The target is the alpha subunit of NAD/NADP transhydrogenase, or possibly one domain of it. The binding site is a largely helical surface with neighbouring strands and loops, and the binder is an 83-residue miniprotein. All structures and binding outcomes here are computed, and none comes from an experiment.

Target sequence: MPAVNFKLRWPDGQEMSGYSPSTIIYEHLCAGSSYALEDFILRAENALNAASERVKDVKGFYCSSAMDTLSALRYHARGFEGGQVQILDMQTAHAGQVNSGWSSF

Starting binder: SSDDDDFNLKDALKKLKDLKDELEDVSENELAKIMIKHVDEPIPHVQKALDEDAPEEKQEDLYEVAMFSIPNKKENLEILKKS

Computed backbone of the complex, before any changes:
């Protein structure tokens, strides 16, 4: 099942990565776009909740990786009262199609 | 491709446990506590799949889920260490 790694920049310039276990996040965020902080968090909540539900529906077990990302986003967002969040990159990945880094331990 | 379907669930389990140990170094941090909980969540599922010699397809699914979440946690850990 394809997943998405994405990278963002907070209003203070700090960068972080996120992981969605489903490509549904492309319906909510666009690479290169900027969003007001509150708008970004709403989009991320919707996307990551939907991704978590899709993994449960498809694989039959719950994956915490979407909720990890959401928890990290919420945690770091507390440090800002506003500003813009920029999506720097979004890359689709598959376990069997990702570079040798994941397969080599 | 020659090794694109190869996976090692024992390696995934080791990487999860190693990451948990690293997170424990900053376990007073609120986000670190959350990440530790989320590393702990897949561990029993991976262990059970190994113990039961689960079908390869299920082992691959668990491997994918575990391994794709690790880089994100490692990156957040590095951010927390700099705080």
């Amino acid at each position: 099942m394809p997943a998405v790694n994405f990278k963002l920049r907070w209003p203070d310039g700090q960068e972080m990565s996120g992981y969605s276990p489903s490509t549904i996040i492309y319906e909510h965020l666009c690479a290169g776009s900027s969003y007001a902080l509150e708008d970004f968090i709403l989009r991320a909540e919707n996307a990551l909740n939907a991704a978590s539900e899709r993994v449960k529906d498809v694989k039959g077990f719950y994956c915490s990786s979407a909720m990890d990302t959401l928890s990290a986003l919420r945690y770091h967002a507390r440090g800002f009262e506003g500003g813009q969040v920029q999506i720097l990159d979004m890359q689709t990945a598959h376990a069997g199609q990702v570079n040798s880094g994941w397969s080599s331990f | 491709s020659s090794d694109d379907d190869d996976f090692n669930l024992k390696d995934a389990l080791k990487k999860l446990k190693d990451l948990k140990d690293e997170l424990e170094d900053v376990s007073e941090n609120e986000l670190a506590k959350i990440m530790i909980k989320h590393v702990d969540e897949p561990i029993p599922h991976v262990q059970k799949a190994l113990d039961e010699d689960a079908p390869e397809e299920k082992q691959e699914d668990l491997y994918e889920v575990a391994m794709f979440s690790i880089p994100n946690k490692k990156e957040n850990l590095e951010i927390l260490k700099k705080s």

The binder begins with its second and third helices against the target's Lys59 to Arg78 stretch, and the third also reaches the target's Ser17 and Tyr19. Each round mutates the current lead, the best binder so far, and is compared with it.

Does I79M retain, exceed or fall short of the starting design's predicted binding? It retains it. On the binder's third helix, Ile79 only grazes the target's Met16 and His76, while methionine rests against target Gln14 and Met16. The added contact brings no clear gain, and the mutation is set aside.

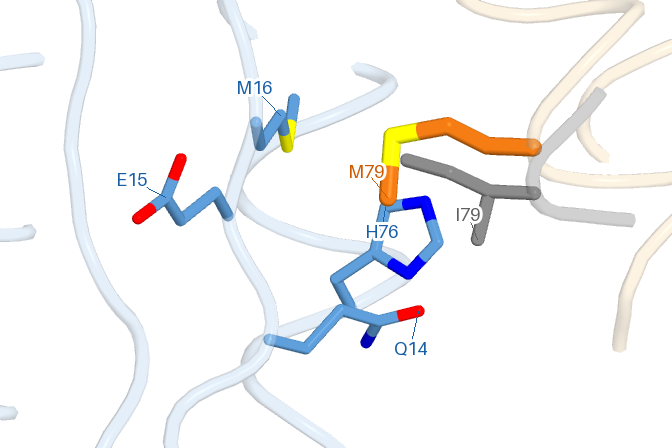
I79M near target Gln14, Met16 and His76, with the old side chain gray, the new one orange and target residues blue. These views use one predicted model apiece and draw its polar contacts as dashes; the text counts only contacts that most of the models share.

Does N8Y/E30R/D61M/Y63K raise predicted binding? No, it lowers it. Binder Asn8 and Tyr63 have little or no target contact, but Glu30 and Asp61 form salt bridges with the target's Arg78 and Lys59. The variant has no reliable placement, perhaps because it loses both acids, though no single mutation can be blamed.

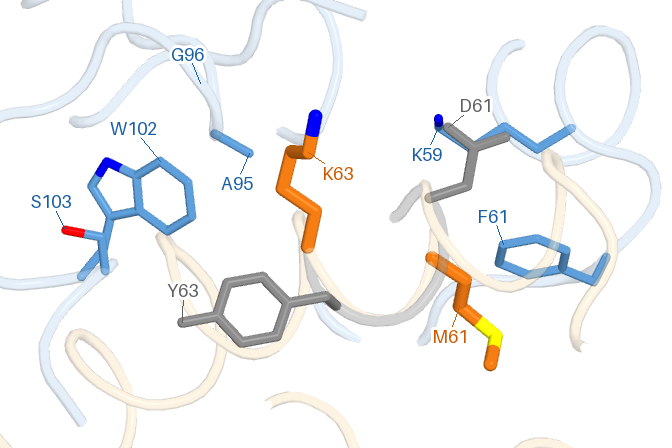
D61M and Y63K, overlaid on the earlier pose, with target Lys59, Phe61 and Ser103.

Does predicted binding drop with E64Y? Yes. Glu64, on the binder's third helix, also pairs with the target's Lys59. Tyrosine cannot supply that negative charge, which may be why the modelled complex becomes uncertain.

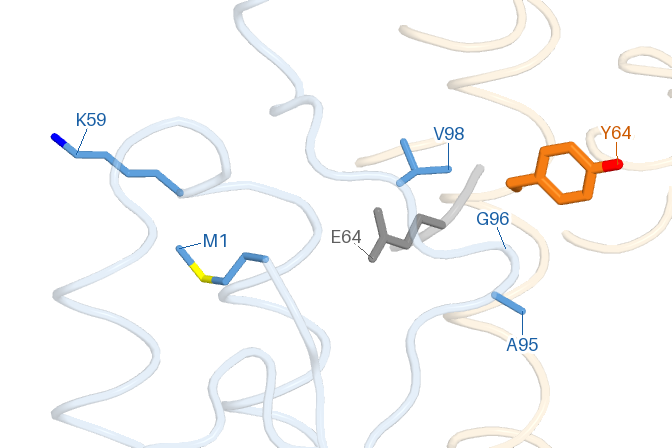
E64Y with target Lys59, Ala95 and Val98.

Would I regret ordering M35L? No, it is predicted to improve binding. Met35, on the binder's second helix, has no lasting target contact, whereas leucine sits against the target's Asp68. Binder Asn29 also gains packing with target Tyr75, though a hydrogen bond from binder Glu75 to target Ser17 goes. The less flexible leucine may seat the helix better, and this becomes the current lead.

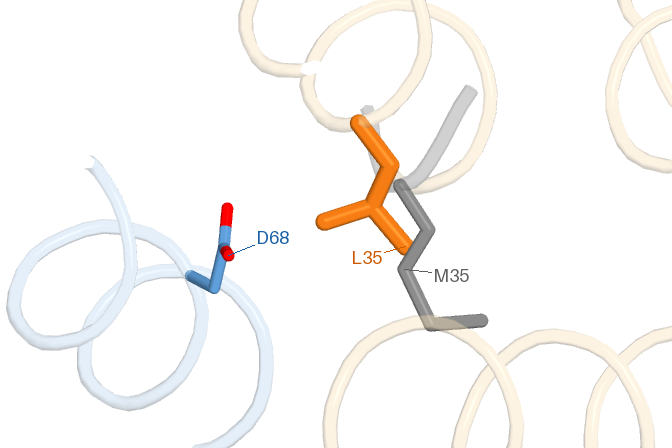
M35L beside target Asp68.

How does S1N/H38T/S69Q/E75R compare with the current lead? Its predicted binding falls far short. Binder Ser1 makes no regular contact, but His38 hydrogen-bonds to target Asp68, Ser69 lies against target Ser65, and Glu75 bonds to the backbone of target Ser17. With three contact residues replaced together, no dependable pose emerges and the cause stays open.

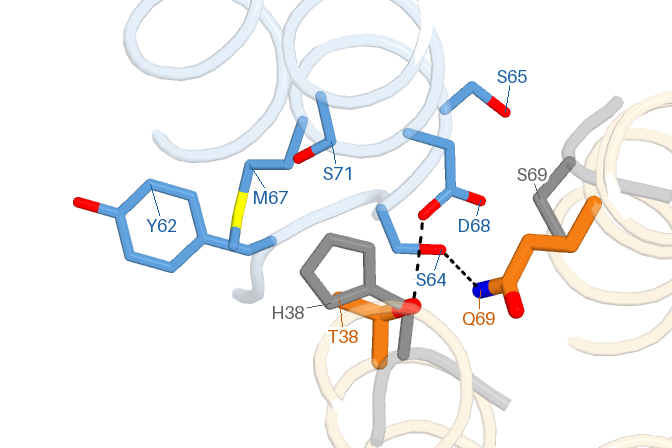
H38T and S69Q with target Ser64, Ser65, Met67 and Asp68.

Does Y63S strengthen predicted binding? No, it weakens it greatly, leaving the binder's position in doubt. Binder Tyr63 has no consistent hold on the target, so contacts do not explain this. Its ring might instead support the binder's own fold.

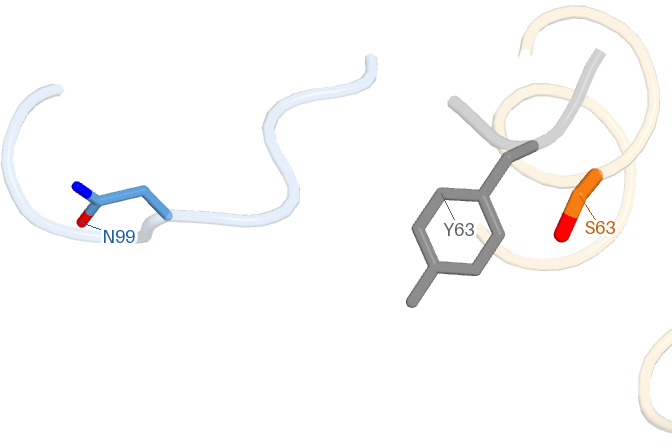
Y63S with target Asn99.

Does modelled binding fall with S69D? Yes, steeply, and no convincing pose remains. Ser69, on the binder's third helix, nestles against the target's Ser65. Aspartate plausibly brings too much bulk, along with a negative charge near the target's Asp68.

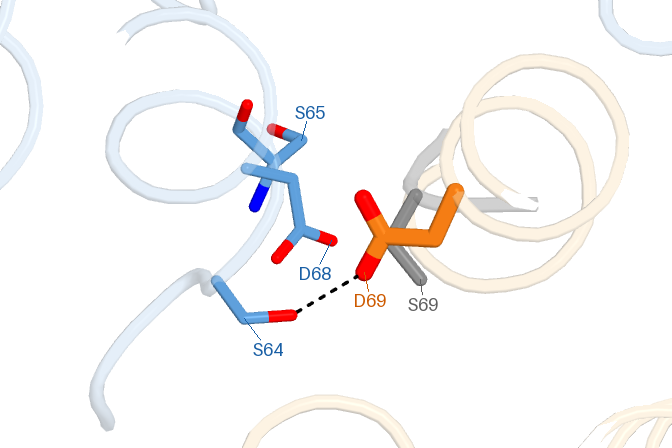
S69D with target Ser64, Ser65 and Asp68.

Is P71I an order I would regret? Probably, as predicted binding gets worse. Binder Pro71 merely brushes the target's Val98, and the isoleucine variant cannot be placed with confidence. Proline tends to bend helices, so it may shape the third helix to fit this surface.

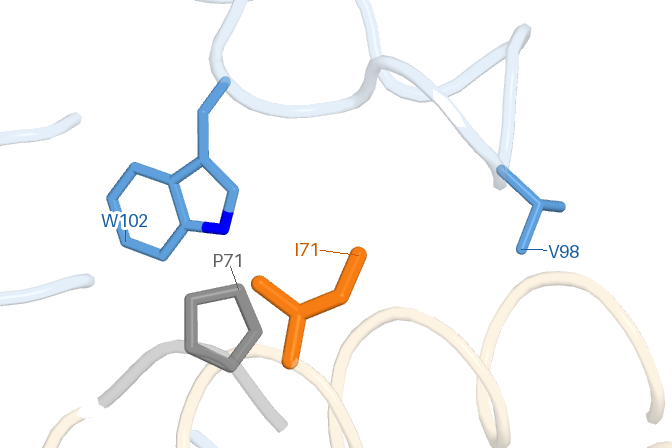
P71I with target Val98 and Trp102.

Does E75Q match, beat or trail the current lead in predicted binding? It trails. Glutamine still touches the target's Ser17 but lacks the backbone hydrogen bond of binder Glu75. Elsewhere, binder Asn72 gains a bond to the backbone of target Ser65, while binder Phe68 and Asn76 lose contact with target Tyr19 and His76 respectively. The decline may reflect this wider rearrangement.

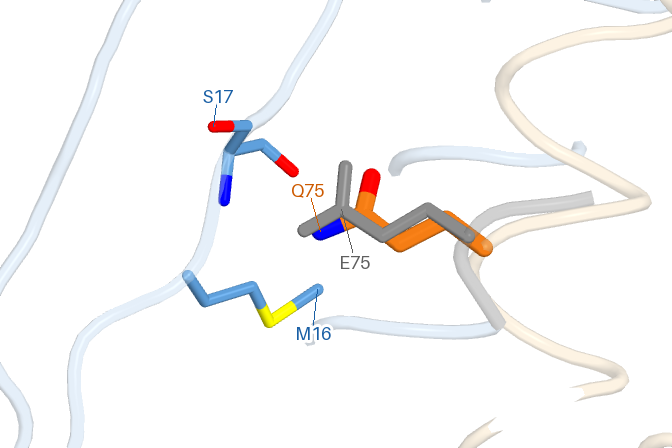
E75Q with target Met16 and Ser17.

Does S69T raise predicted binding? No, it lowers it sharply, and the pose becomes unreliable. Threonine keeps the hydroxyl of binder Ser69 and adds only a methyl group. Charge therefore cannot be the whole problem at this position, and space beside the target's Ser65 appears tight.

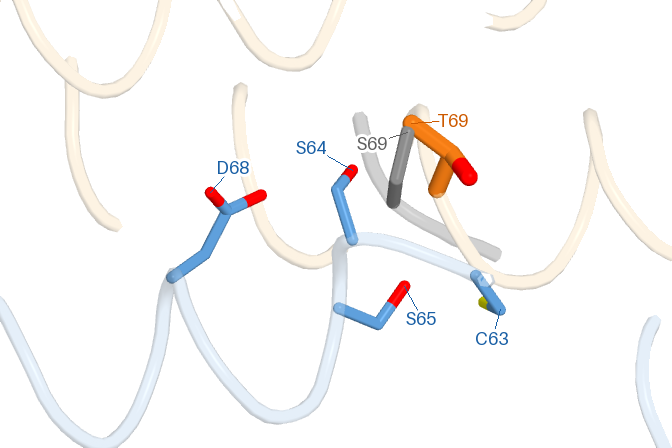
S69T with target Ser64, Ser65 and Asp68.

Does predicted binding drop with P42D/F68A/E75K/I79M? No, it climbs. Where binder Pro42 had no stable contact, aspartate hydrogen-bonds to the target's Ser64. Binder Met79 packs against target Met16 and His76, improving on isoleucine's light touch. Binder Ala68 gives up most of phenylalanine's contact with target Tyr19, Ala95 and Val98, though binder Asn72 now meets Tyr19. Binder Lys75 lets go of target Ser17, so that bond is dispensable here. The credit cannot be divided, and all four mutations enter the current lead.

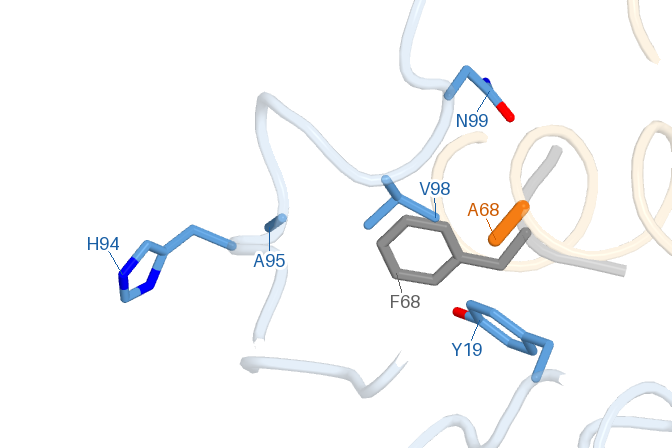
F68A with target Tyr19, Ala95 and Val98.

Would I be sorry to order H38I/D42S/K73R/N76V? Probably, since predicted binding is far worse. Binder His38, Asp42 and Lys73 form a polar network with the target's Ser64 and Asp68, while binder Asn76 is only lightly engaged. Altering that whole network could explain why no trustworthy complex is found.

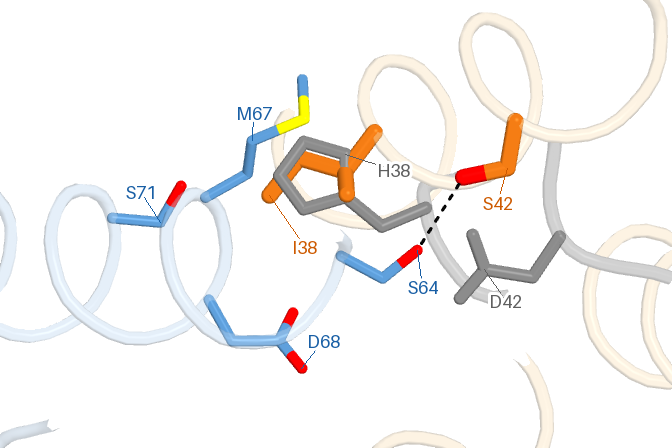
H38I and D42S with target Ser64, Met67 and Asp68.

Where does E30R/D42R/D61A/L80M stand against the current lead? Far below it in predicted binding, with no settled pose. It removes the binder acids that engage target Arg78, Ser64 and Lys59, and replaces the leucine resting on target Tyr75. Turning an acidic face more basic is a plausible cause, but is not isolated.

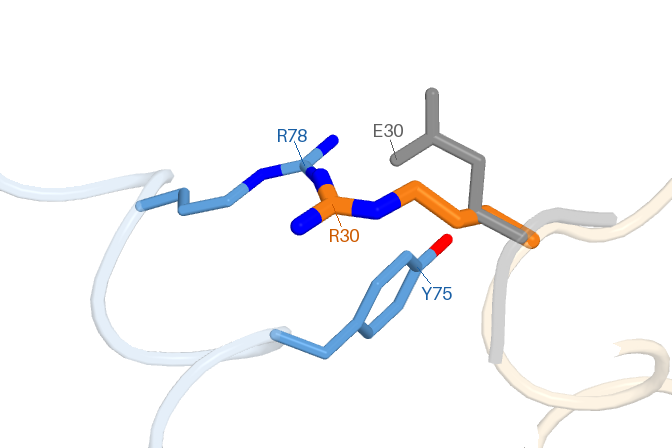
E30R, overlaid on the earlier pose, with target Tyr75 and Arg78.

Does S69D raise predicted binding in this newer lead? No, it again lowers it greatly. Binder Ser69 now only skims the target, whereas aspartate presses against target Ser65 and lies close to target Asp68. Repulsion between the two acids probably adds to the crowding suggested by threonine.

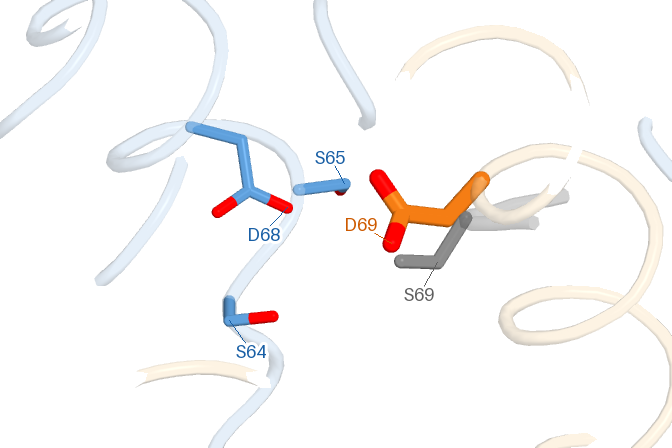
S69D with target Ser64, Ser65 and Asp68.

Does computed binding decline with L31V? Yes, severely. Leu31, on the binder's second helix, fits against the target's Ser71, Ala72 and Tyr75. Valine is shorter and branches nearer the backbone, so it probably cannot fill this patch, and the variant finds no secure position.

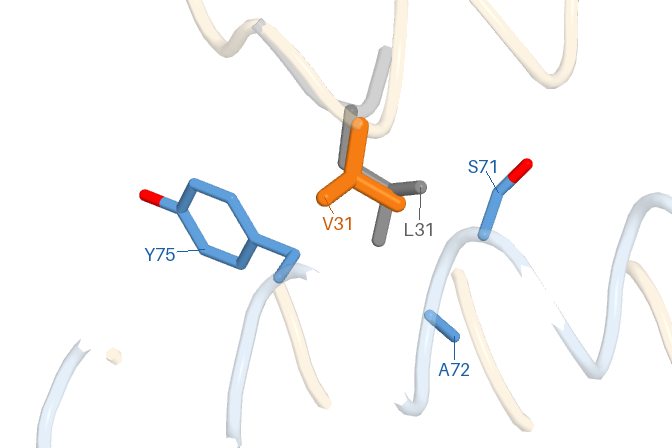
L31V with target Ser71, Ala72 and Tyr75.

Would ordering L31I/D61W/L62M/M79T be a cause for regret? Probably, as predicted binding is much worse and the pose unresolved. Binder Leu31 again gives way to a side chain branched near the backbone, and Asp61 loses the charge that pairs with target Lys59. The binder residues touching target Phe61, Met16 and His76 change too, so several losses may combine.

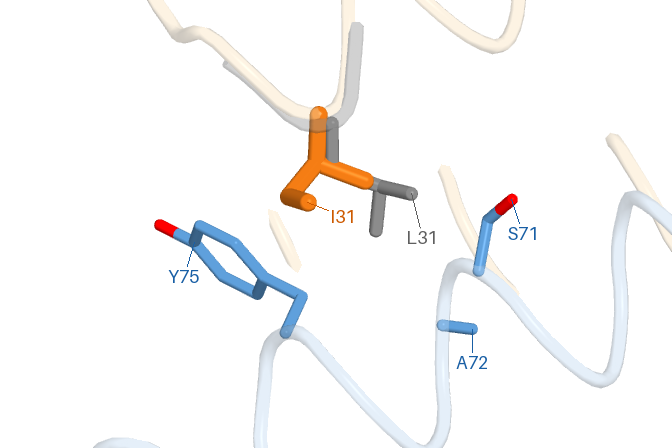
L31I, overlaid on the earlier pose, with target Ser71, Ala72 and Tyr75.

Does H38W/D42Q/D61W/A68Y keep, exceed or fall short of the current lead's predicted binding? It falls far short, without a credible pose. The binder residues bonding to target Asp68, Ser64 and Lys59 all grow larger, as does the lightly touching Ala68. Crowding and lost polar pairings are both possible causes.

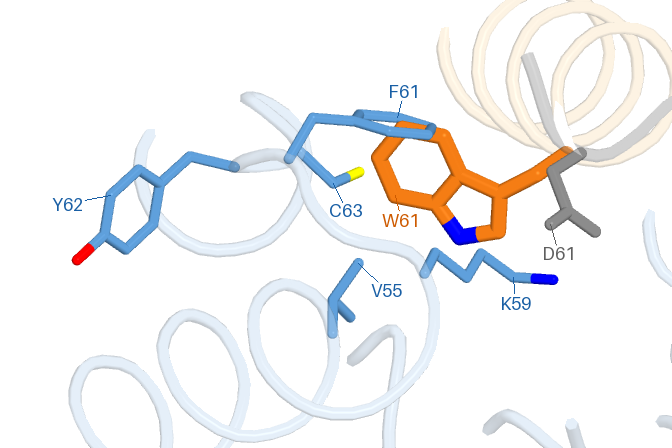
D61W, overlaid on the earlier pose, with target Val55, Lys59 and Phe61.

Does I34D raise predicted binding? It does. Ile34, on the binder's second helix, simply lies against the target's Ser71. Aspartate keeps that contact and adds a hydrogen bond, which likely suits the serine hydroxyl better than a hydrocarbon does. Binder Asn29 regains packing with target Tyr75, while binder Met79 leaves target Met16. The mutation is kept.

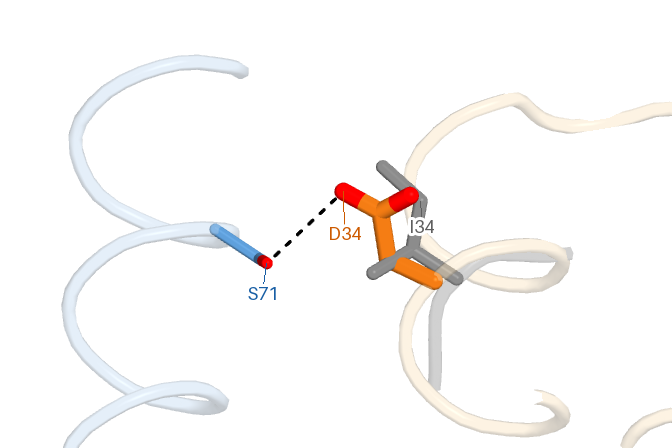
I34D beside target Ser71.

The best design overall carries I34D/M35L/P42D/F68A/E75K/I79M. It is predicted to bind far better than the starting design, and its interface is modelled with confidence.

Final binder: SSDDDDFNLKDALKKLKDLKDELEDVSENELAKDLIKHVDEDIPHVQKALDEDAPEEKQEDLYEVAMASIPNKKKNLEMLKKS

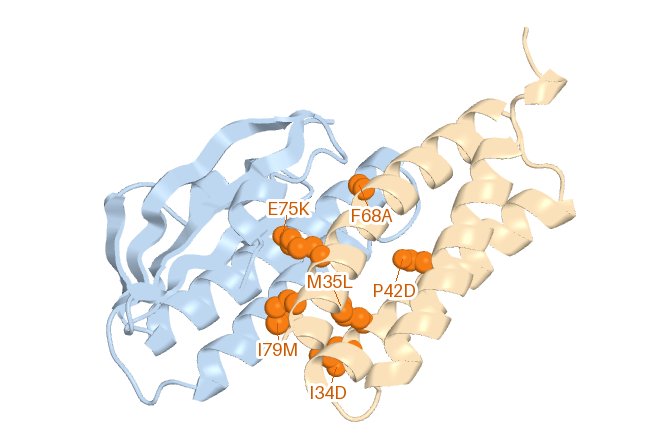
The final complex, with the target pale blue, the binder pale orange and side chains that differ from the start as orange spheres.

What does this target want from a binder? The predictions favor a polar centre with hydrophobic packing on either side. On the binder's second helix, that means Leu31 against target Ser71, Ala72 and Tyr75, a hydrogen-bonding Asp34 at target Ser71, and Leu35 beside target Asp68. Binder His38, Asp42 and Lys73 supply polar partners for target Ser64 and Asp68, though their roles are tested only in combinations.

On the binder's third helix, the predictions favor acids facing target Lys59, with clearer evidence for Glu64 than for Asp61, and a small, neutral serine at position 69. In the final model, binder Leu62 and Val65 cover target Phe61, while binder Met79 and Leu80 meet target His76 and Tyr75.

The predictions argue against shortening binder Leu31, removing the charge of Glu64, or adding bulk or negative charge at position 69. They also favor keeping binder Tyr63 and Pro71, which seem to matter despite hardly touching the target.